Biochemist: The target is a thioredoxin-like fold domain-containing protein from a marine sediment metagenome, and the binder is a nanobody.

Target sequence, possibly a single domain: MAIQEKFDECYSIEDNQKALACLKEMVKHSSGSCRPKLVLLTQKNCVPCSEEKTLRKPDIASGVIQEVNIDSSEGLEIIAKNGIDNVPALLFLDCNNNLINPSV

Starting nanobody: EVQLVESGGGLVQPGGSLRLSCVGSGRTSKISYMGWYRQAPGQEPEFLARISRDGTATYADSVKGRFTISRDLAKSTVYLQMDYLKPEDTAVYYCNAALWFRARGAWGQGTQVTVSS

Backbone model:
């Protein structure tokens, strides 16, 4: 099943915590050199970013969610490619840092 | 899509109060947080407050103790109660909704708040 179809199945779950759990399982069970990822974009001196990092601490520690600072080279790439308009942002990306958007 | 509409802005004297409202419509089940930002001319947007679906509120230090965010989850509506207003609070106030796994949140059109004697 293509990444887009699997993403749409998880995203369609109305309970957003269960939808996130579904996406975390996709990341955990992916293999190969080009895998999807969950990214939390943050910046320094950002109150809601600090709160979100605390909420996601176990997932960041395990690596299932990757924290990326917007000032890093990867953060700048993600913003430029996808038009991110604020932080914190929790995103589902392909291995090339393209956002996988809901198709519906 | 999600659309947001703010209301409640206006002219108020220093020390006064205003209550802003923001009504969400459309696919509101995918809203993760709703919140408020403001922007004065020539300045970067400033985060003020947000509230999650579970009711957890977060505030910027600059407004803590003066502003209170609340919500009516059934109506997809958030409120910003602003007390003890100062001239420095003069700005356009924007409602924002963060959307699960989307690059862009939803933003309202903004409502002007002017604090002047």
């Amino acid at each position: 099943m293509a990444i887009q179809e699997k993403f749409d199945e998880c995203y369609s779950i109305e309970d957003n915590q269960k939808a996130l759990a579904c996406l975390k399982e996709m990341v955990k069970h992916s293999s190969g050199s080009c895998r999807p990822k969950l990214v939390l974009l943050t910046q320094k001196n950002c109150v809601p970013c600090s709160e979100e990092k605390t909420l996601r601490k176990p997932d960041i520690a395990s690596g299932v969610i990757q924290e990326v600072n917007i000032d890093s080279s990867e953060g700048l790439e993600i913003i430029a490619k996808n038009g991110i308009d604020n932080v914190p942002a929790l995103l589902f990306l392909d291995c090339n840092n393209n956002l996988i958007n809901p198709s519906v | 899509e999600v659309q947001l509409v703010e209301s409640g802005g206006g002219l108020v004297q220093p020390g006064g109060s205003l209550r802003l409202s923001c009504v969400g419509s459309g696919r509101t089940s995918k809203i993760s947080y709703m919140g408020w930002y403001r922007q004065a001319p020539g300045q970067e947007p400033e985060f003020l407050a947000r509230i999650s679906r579970d009711g957890t509120a977060t505030y910027a230090d600059s407004v803590k103790g003066r502003f209170t965010i609340s919500r009516d989850l059934a109506k997809s509506t958030v409120y910003l109660q602003m007390d003890y207003l100062k001239p420095e609070d003069t700005a356009v106030y924007y409602c924002n909704a963060a959307l699960w796994f989307r690059a862009r949140g939803a933003w309202g059109q903004g409502t002007q708040v002017t604090v002047s004697s």

What is the site like?

Structural biologist: Numbering each chain sequentially, the target offers a hydrophobic patch around F7, Y11, L23 and L90, a helix bearing acidic E51 and E52, and a loop spanning G83 to P88. All structures and outcomes here are computed predictions, unconfirmed by experiment.

Biochemist: What does the nanobody replacement R50Y, in CDR2, do?

Structural biologist: Predicted binding is essentially unchanged, so the starting design remains the incumbent, our running best. Arginine forms salt bridges with target E51 and E52. Tyrosine gives those up but hydrogen-bonds to E51 and still rests against target P48, apparently an even trade.

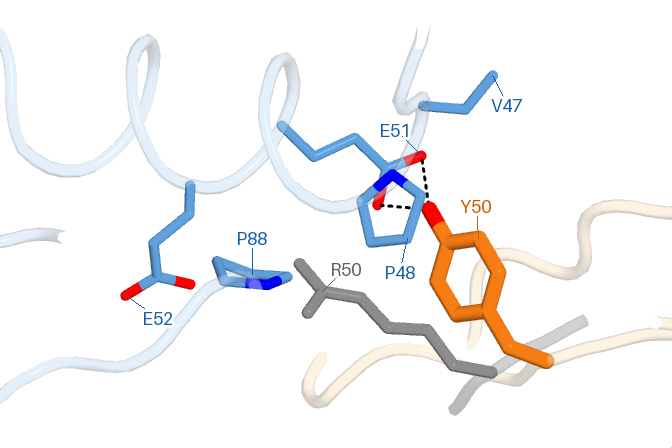
R50Y, with the old side chain gray, the new one orange, and target residues including P48, E51 and E52 blue. Throughout, dashed lines are the polar contacts of just the one model drawn; the text follows the consensus of the predictions, so the two can differ.

Biochemist: And W100Y, in CDR3?

Structural biologist: It is predicted to stabilize the complex and is carried forward. Tryptophan lies against target N16 and L20, whereas tyrosine keeps N16 and reaches E52 and L90. Binder Y33 also gains a hydrogen bond to the target's V87 backbone, while other contacts shift. The smaller ring may better suit this partly polar spot.

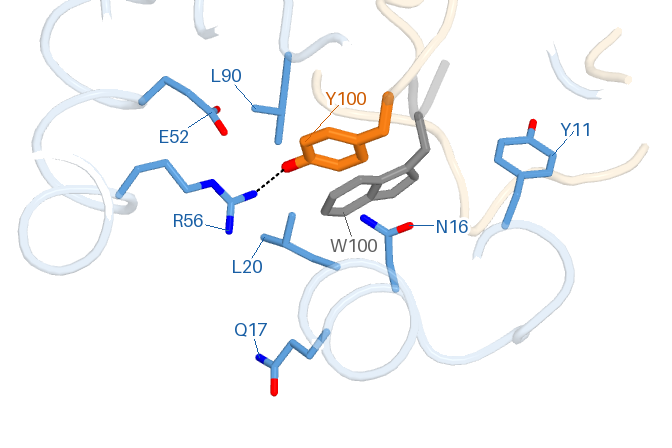
W100Y among target N16, L20, E52 and L90.

Biochemist: The next round pairs R53E in CDR2 with R102T in CDR3.

Structural biologist: The calculation favors the pair, and both join the incumbent. Binder R53 sits near the similarly charged target R56; glutamate removes that likely repulsion and hydrogen-bonds to target N16 and Q17. Threonine gives up arginine's contact with target P102 and only grazes L90, L91 and L99. Charge relief is plausible, but neither replacement can be credited separately.

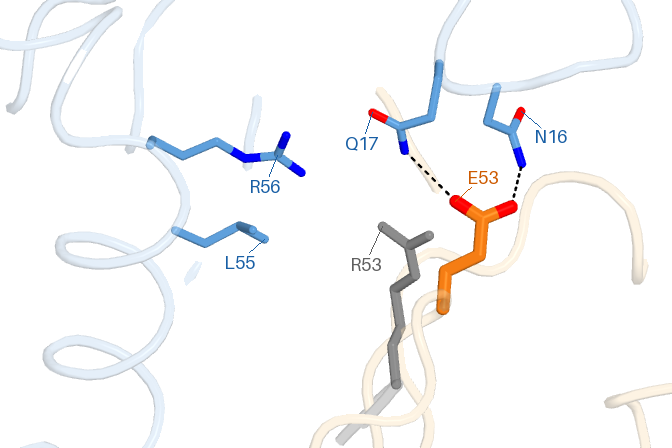
R53E near target N16, Q17 and R56.

Biochemist: What about G105P, in CDR3?

Structural biologist: It is predicted to destabilize the complex severely, so glycine stays. Its backbone hydrogen bond to target D85 disappears, and proline leans on target N86, which loses its bond to binder Y33. Proline lacks an amide hydrogen and restricts the backbone, either of which could explain the cost.

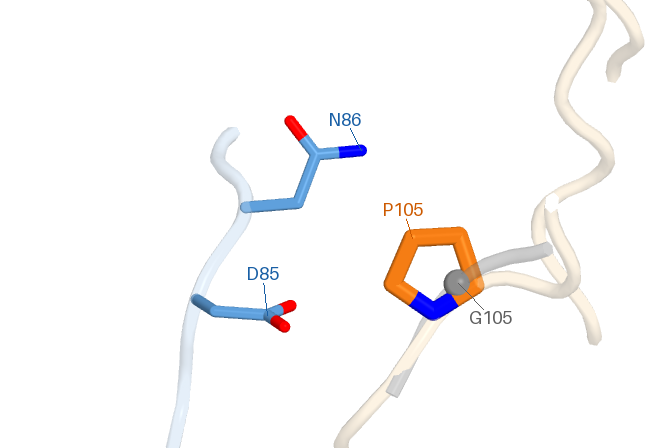
G105P beside target D85 and N86.

Biochemist: How do S29G and Y33F, both in CDR1, fare together?

Structural biologist: The calculation is indifferent, and the incumbent stands. Glycine preserves serine's backbone hydrogen bond to target N16. Phenylalanine loses tyrosine's bonds to target N86 and the P88 backbone but still sits against P88, suggesting that the ring matters more than its hydroxyl.

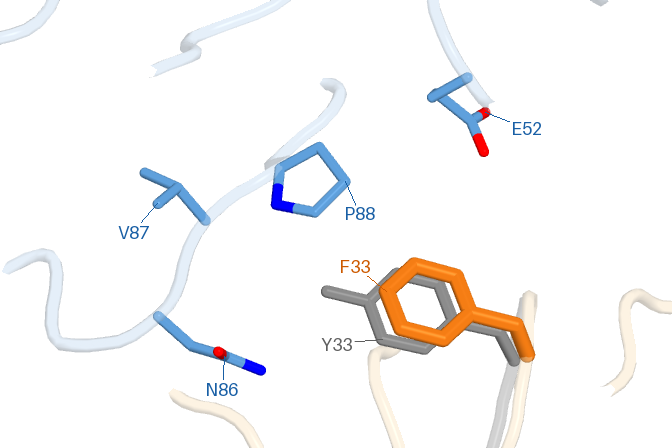
Y33F with target E52, N86, V87 and P88.

Biochemist: Back in CDR3, what happens with Y100V?

Structural biologist: This variant is predicted to bind more weakly and is dropped. Valine still meets target N16 but loses tyrosine's contact with L90 and hydrogen bond to Q17. It is probably too short to span this part of the site.

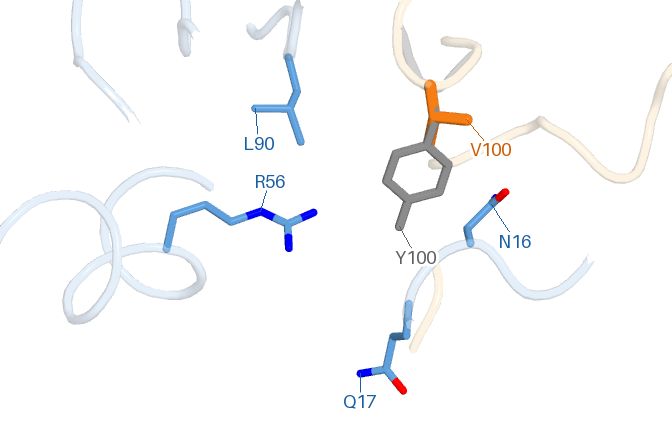
Y100V near target N16, Q17 and L90.

Biochemist: And R50Y on the present incumbent?

Structural biologist: Now it is predicted to bind more tightly, and it is kept. In place of arginine's salt bridges, tyrosine lies along target P48, E51 and E52 and hydrogen-bonds to E52. Binder Y33 also settles against E52, and binder Y100 switches its hydrogen bond from target Q17 to R56. The intervening replacements seem to let the ring fit more fully, so a neutral result need not hold in another background.

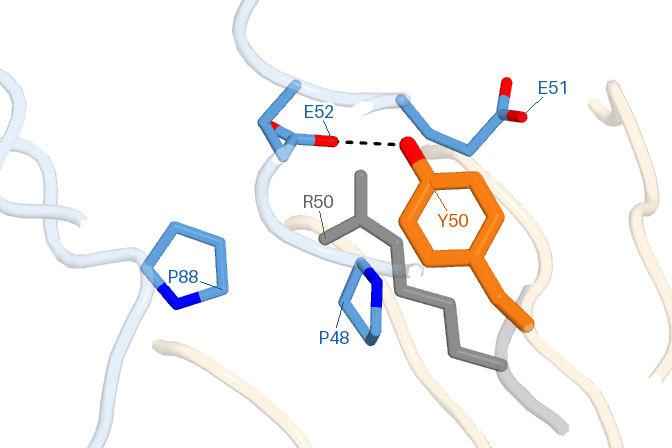
R50Y against target P48, E51 and E52.

Biochemist: What does Y50W do there?

Structural biologist: The calculation strongly disfavors it, so tyrosine remains. Tryptophan touches target P48 and P88 but abandons E51 and E52, while binder Y33 loses its hold on target E52, N86 and V87. The larger ring may crowd that neighbor.

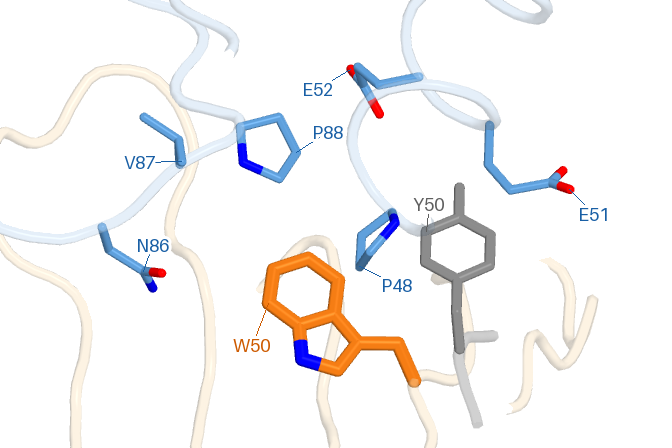
Y50W among target P48, E51, E52 and P88.

Biochemist: Next is I31T, in CDR1.

Structural biologist: Predicted binding is much weaker, and isoleucine stays. Either residue merely brushes target N16, so direct contacts don't explain the result. Elsewhere, binder Y33, T58 and N96 lose interactions with target E52, E51 and N86, respectively. Perhaps isoleucine supports the loop's shape.

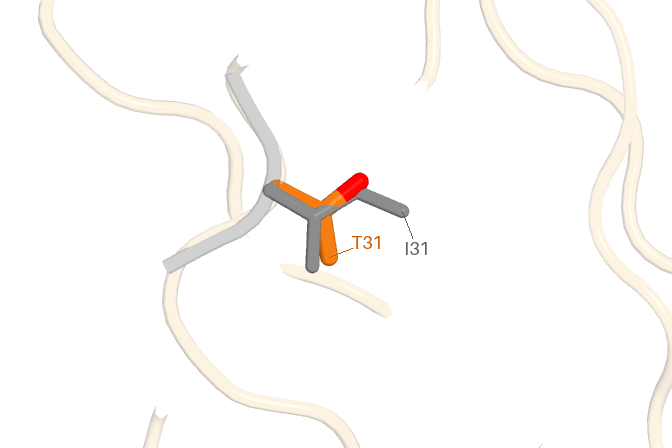
I31T, with no target residue close enough to be drawn.

Biochemist: How about F101V, in CDR3?

Structural biologist: It is predicted to destabilize the complex greatly and is discarded. Phenylalanine nestles among target F7, Y11, L20, L23, L38 and L90. Valine keeps the backbone hydrogen bond with L90 but no longer reaches L20 or L38, and binder Y33 and Y50 lose contacts too. This hydrophobic pocket apparently needs more bulk than valine supplies.

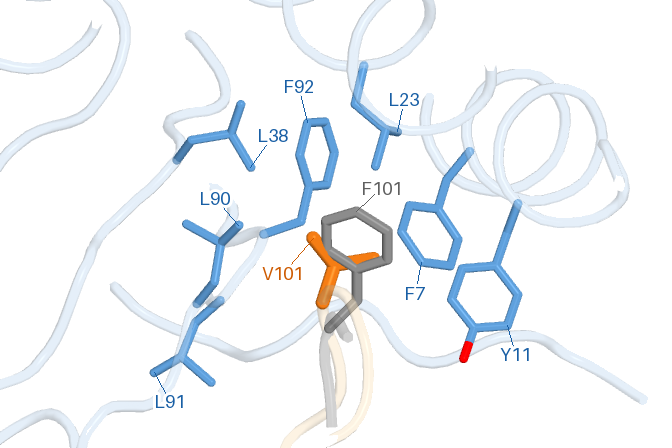
F101V surrounded by target F7, Y11, L23, L38 and L90.

Biochemist: What comes of combining S29I in CDR1 with T102V in CDR3?

Structural biologist: The pair is heavily disfavored by the calculation, and neither is kept. Isoleucine loses serine's backbone bond to target N16 and only skims Y11. Valine trades threonine's faint contacts for one with target P102. Binder K30, Y33 and N96 also lose hydrogen bonds, but the blame cannot be divided between the replacements.

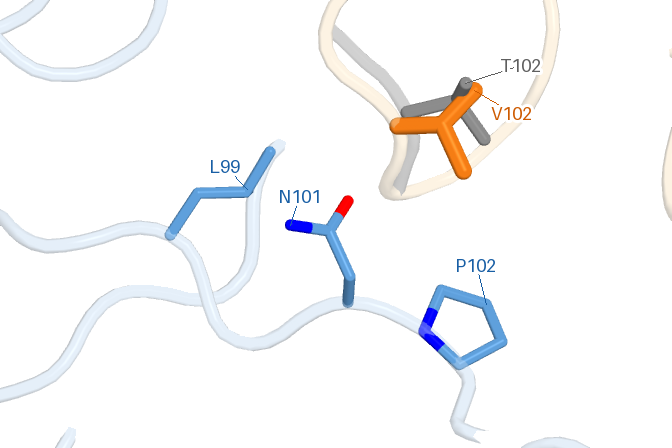
T102V near target L99, N101 and P102.

Biochemist: And R104S, further along CDR3?

Structural biologist: Predicted stability is about the same, leaving the incumbent in place. Arginine lies against target D85, while serine hydrogen-bonds to it. A positive charge seems dispensable here, despite the acidic partner.

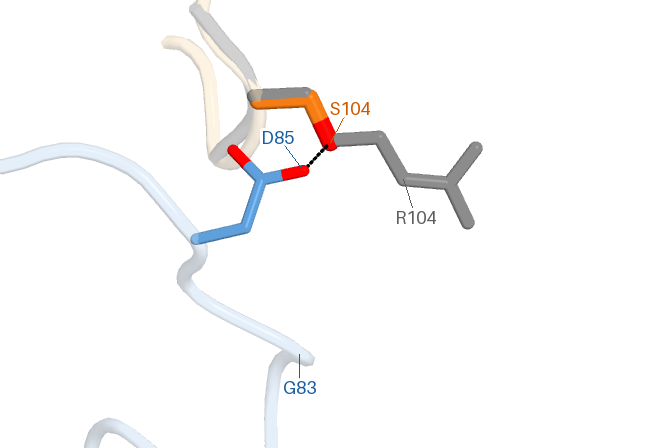
R104S beside target G83 and D85.

Biochemist: What about R104K?

Structural biologist: Again the calculation shows no real preference, so arginine stays. Lysine keeps the contact with target D85 and adds a hydrogen bond to the G83 backbone. That bond may simply substitute for one with water.

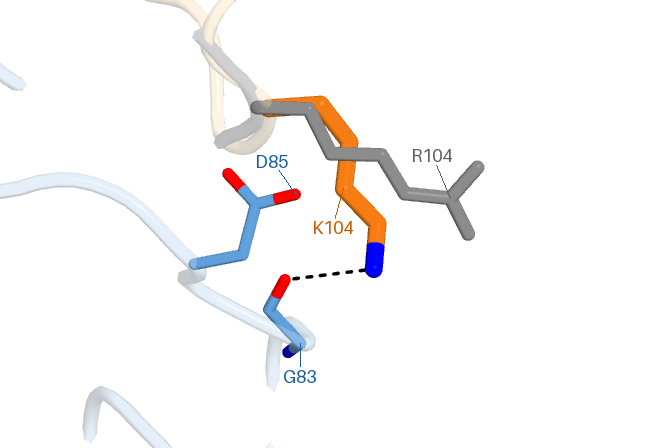
R104K beside target G83 and D85.

Biochemist: How does Y100L compare with the incumbent?

Structural biologist: It is predicted to bind about equally well and is not adopted. Leucine lacks tyrosine's hydrogen bond to target R56 but still bridges N16 and L90. Neither tryptophan nor valine makes that L90 contact, which suggests that reaching it counts for more than aromaticity.

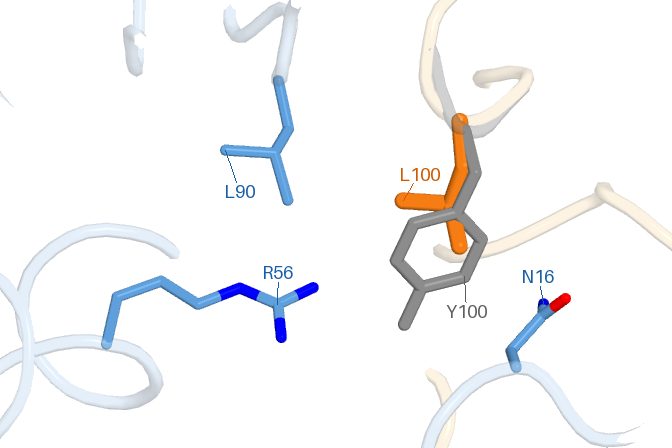
Y100L with target N16, R56 and L90.

Biochemist: The next round joins K30Y in CDR1 with G105Y in CDR3.

Structural biologist: Together they are predicted to destabilize the complex sharply, and both are dropped. Y30 preserves lysine's bonds to the target backbone at Y11 and I13, but touches N16 and A19 instead of hydrogen-bonding to N16. Y105 loses glycine's bond to target D85 and bonds to the V87 and P88 backbone, which binder Y33 relinquishes. The tyrosines at 105 and 33 may compete, though this round isolates neither replacement.

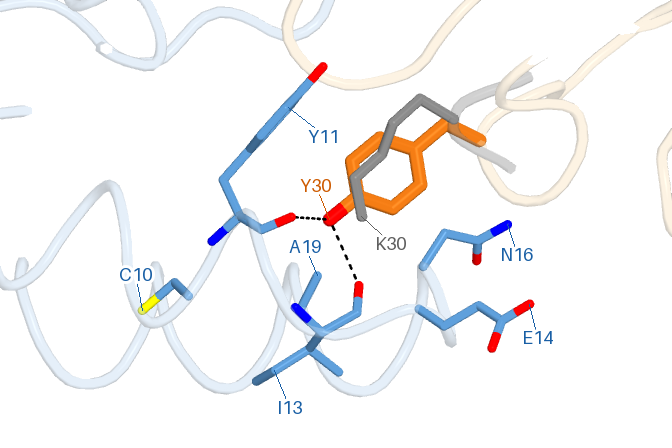
K30Y near target Y11, I13, N16 and A19.

Biochemist: What does Y33S do?

Structural biologist: That design is predicted to bind far more weakly, so tyrosine is retained. Its ring rests against target E52 and P88, with hydrogen bonds to N86 and the V87 and P88 backbone, whereas serine makes no lasting contact. Given the earlier tolerance of phenylalanine, the missing ring is the likelier cause.

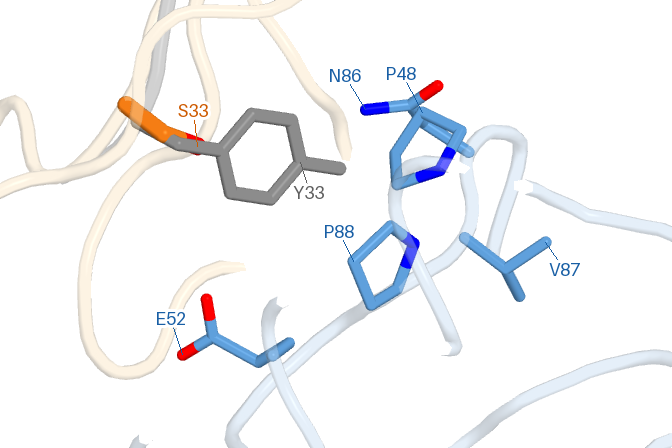
Y33S with target E52, N86, V87 and P88.

Biochemist: And Y33D together with A98H, in CDR3?

Structural biologist: The calculation strongly disfavors them, and the incumbent holds. Aspartate forfeits tyrosine's contacts and puts negative charge near target E52. Histidine bonds to target N86 and presses on P88, which alanine scarcely reaches, while binder Y50, N96 and F101 lose contacts. Losing the ring could suffice, judging by Y33S, so histidine's own effect is unknown.

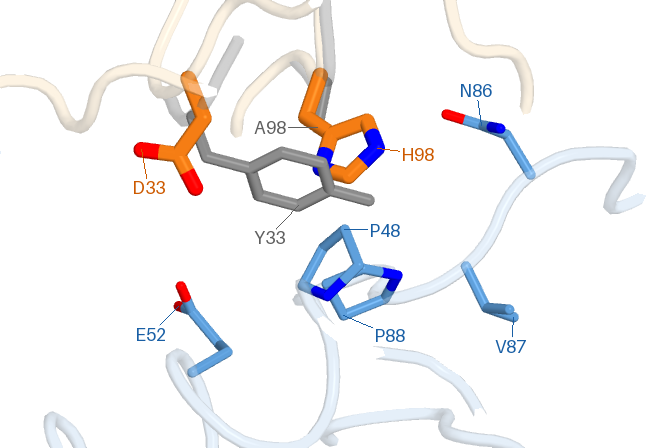
Y33D and A98H among target E52, N86 and P88.

Biochemist: What about D54N in CDR2, combined with R104S?

Structural biologist: Predicted binding hardly moves, and neither is carried forward. Binder D54 has no persistent target contact, and asparagine only grazes target L55. Serine again exchanges arginine's contact with target D85 for a hydrogen bond. Both side chains appear peripheral.

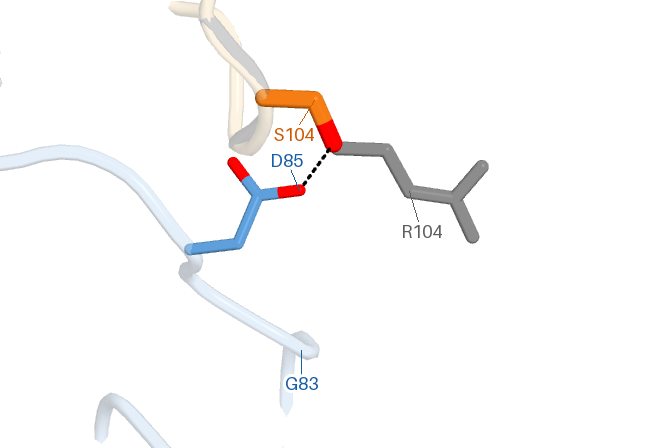
R104S next to target G83 and D85.

Biochemist: And S29N with G105P?

Structural biologist: They are predicted to destabilize the complex severely and are set aside. Asparagine keeps serine's backbone bond to target N16 and adds contacts with E14. Proline again loses glycine's bond to target D85, and binder A103 loses its backbone pairing there too. Proline is the likelier culprit, since it is strongly disfavored alone on an earlier incumbent.

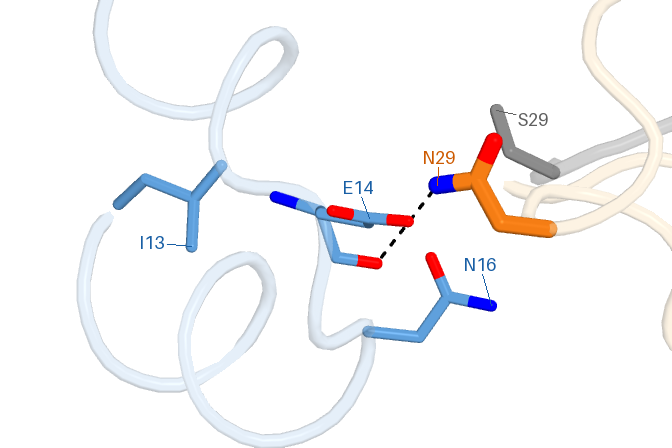
S29N near target I13, E14 and N16.

Biochemist: Which design comes out best overall?

Structural biologist: The one carrying R50Y, R53E, W100Y and R102T. It is predicted to bind far more tightly than the start, with a confidently modelled interface.

Its sequence: EVQLVESGGGLVQPGGSLRLSCVGSGRTSKISYMGWYRQAPGQEPEFLAYISEDGTATYADSVKGRFTISRDLAKSTVYLQMDYLKPEDTAVYYCNAALYFTARGAWGQGTQVTVSS

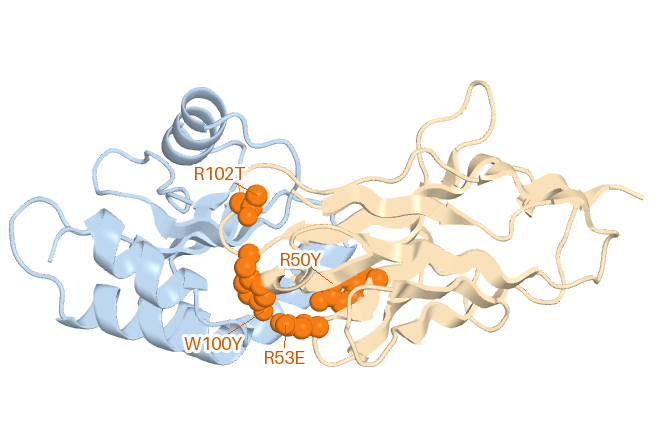
The whole final complex, with the target pale blue, the binder pale orange and side chains that differ from the start as orange spheres.

Biochemist: So what does this target want from a binder?

Structural biologist: The predictions favor a bulky hydrophobic anchor, phenylalanine, at binder position 101, and tyrosine or leucine at 100 to span target N16 and L90. They favor an aromatic ring at 33 against target P88 and, with the other retained replacements present, tyrosine at 50 along the acidic helix. Glutamate at 53, near target R56, is favored jointly with threonine at 102. Binder K30 bonds to the target backbone, A103 and G105 hold target D85 through their own backbones, and position 104 accepts arginine, lysine or serine.

On the binder, the calculations argue against valine at 100 or 101, tryptophan at 50, threonine at 31, small polar residues at 33, and proline in place of glycine at 105.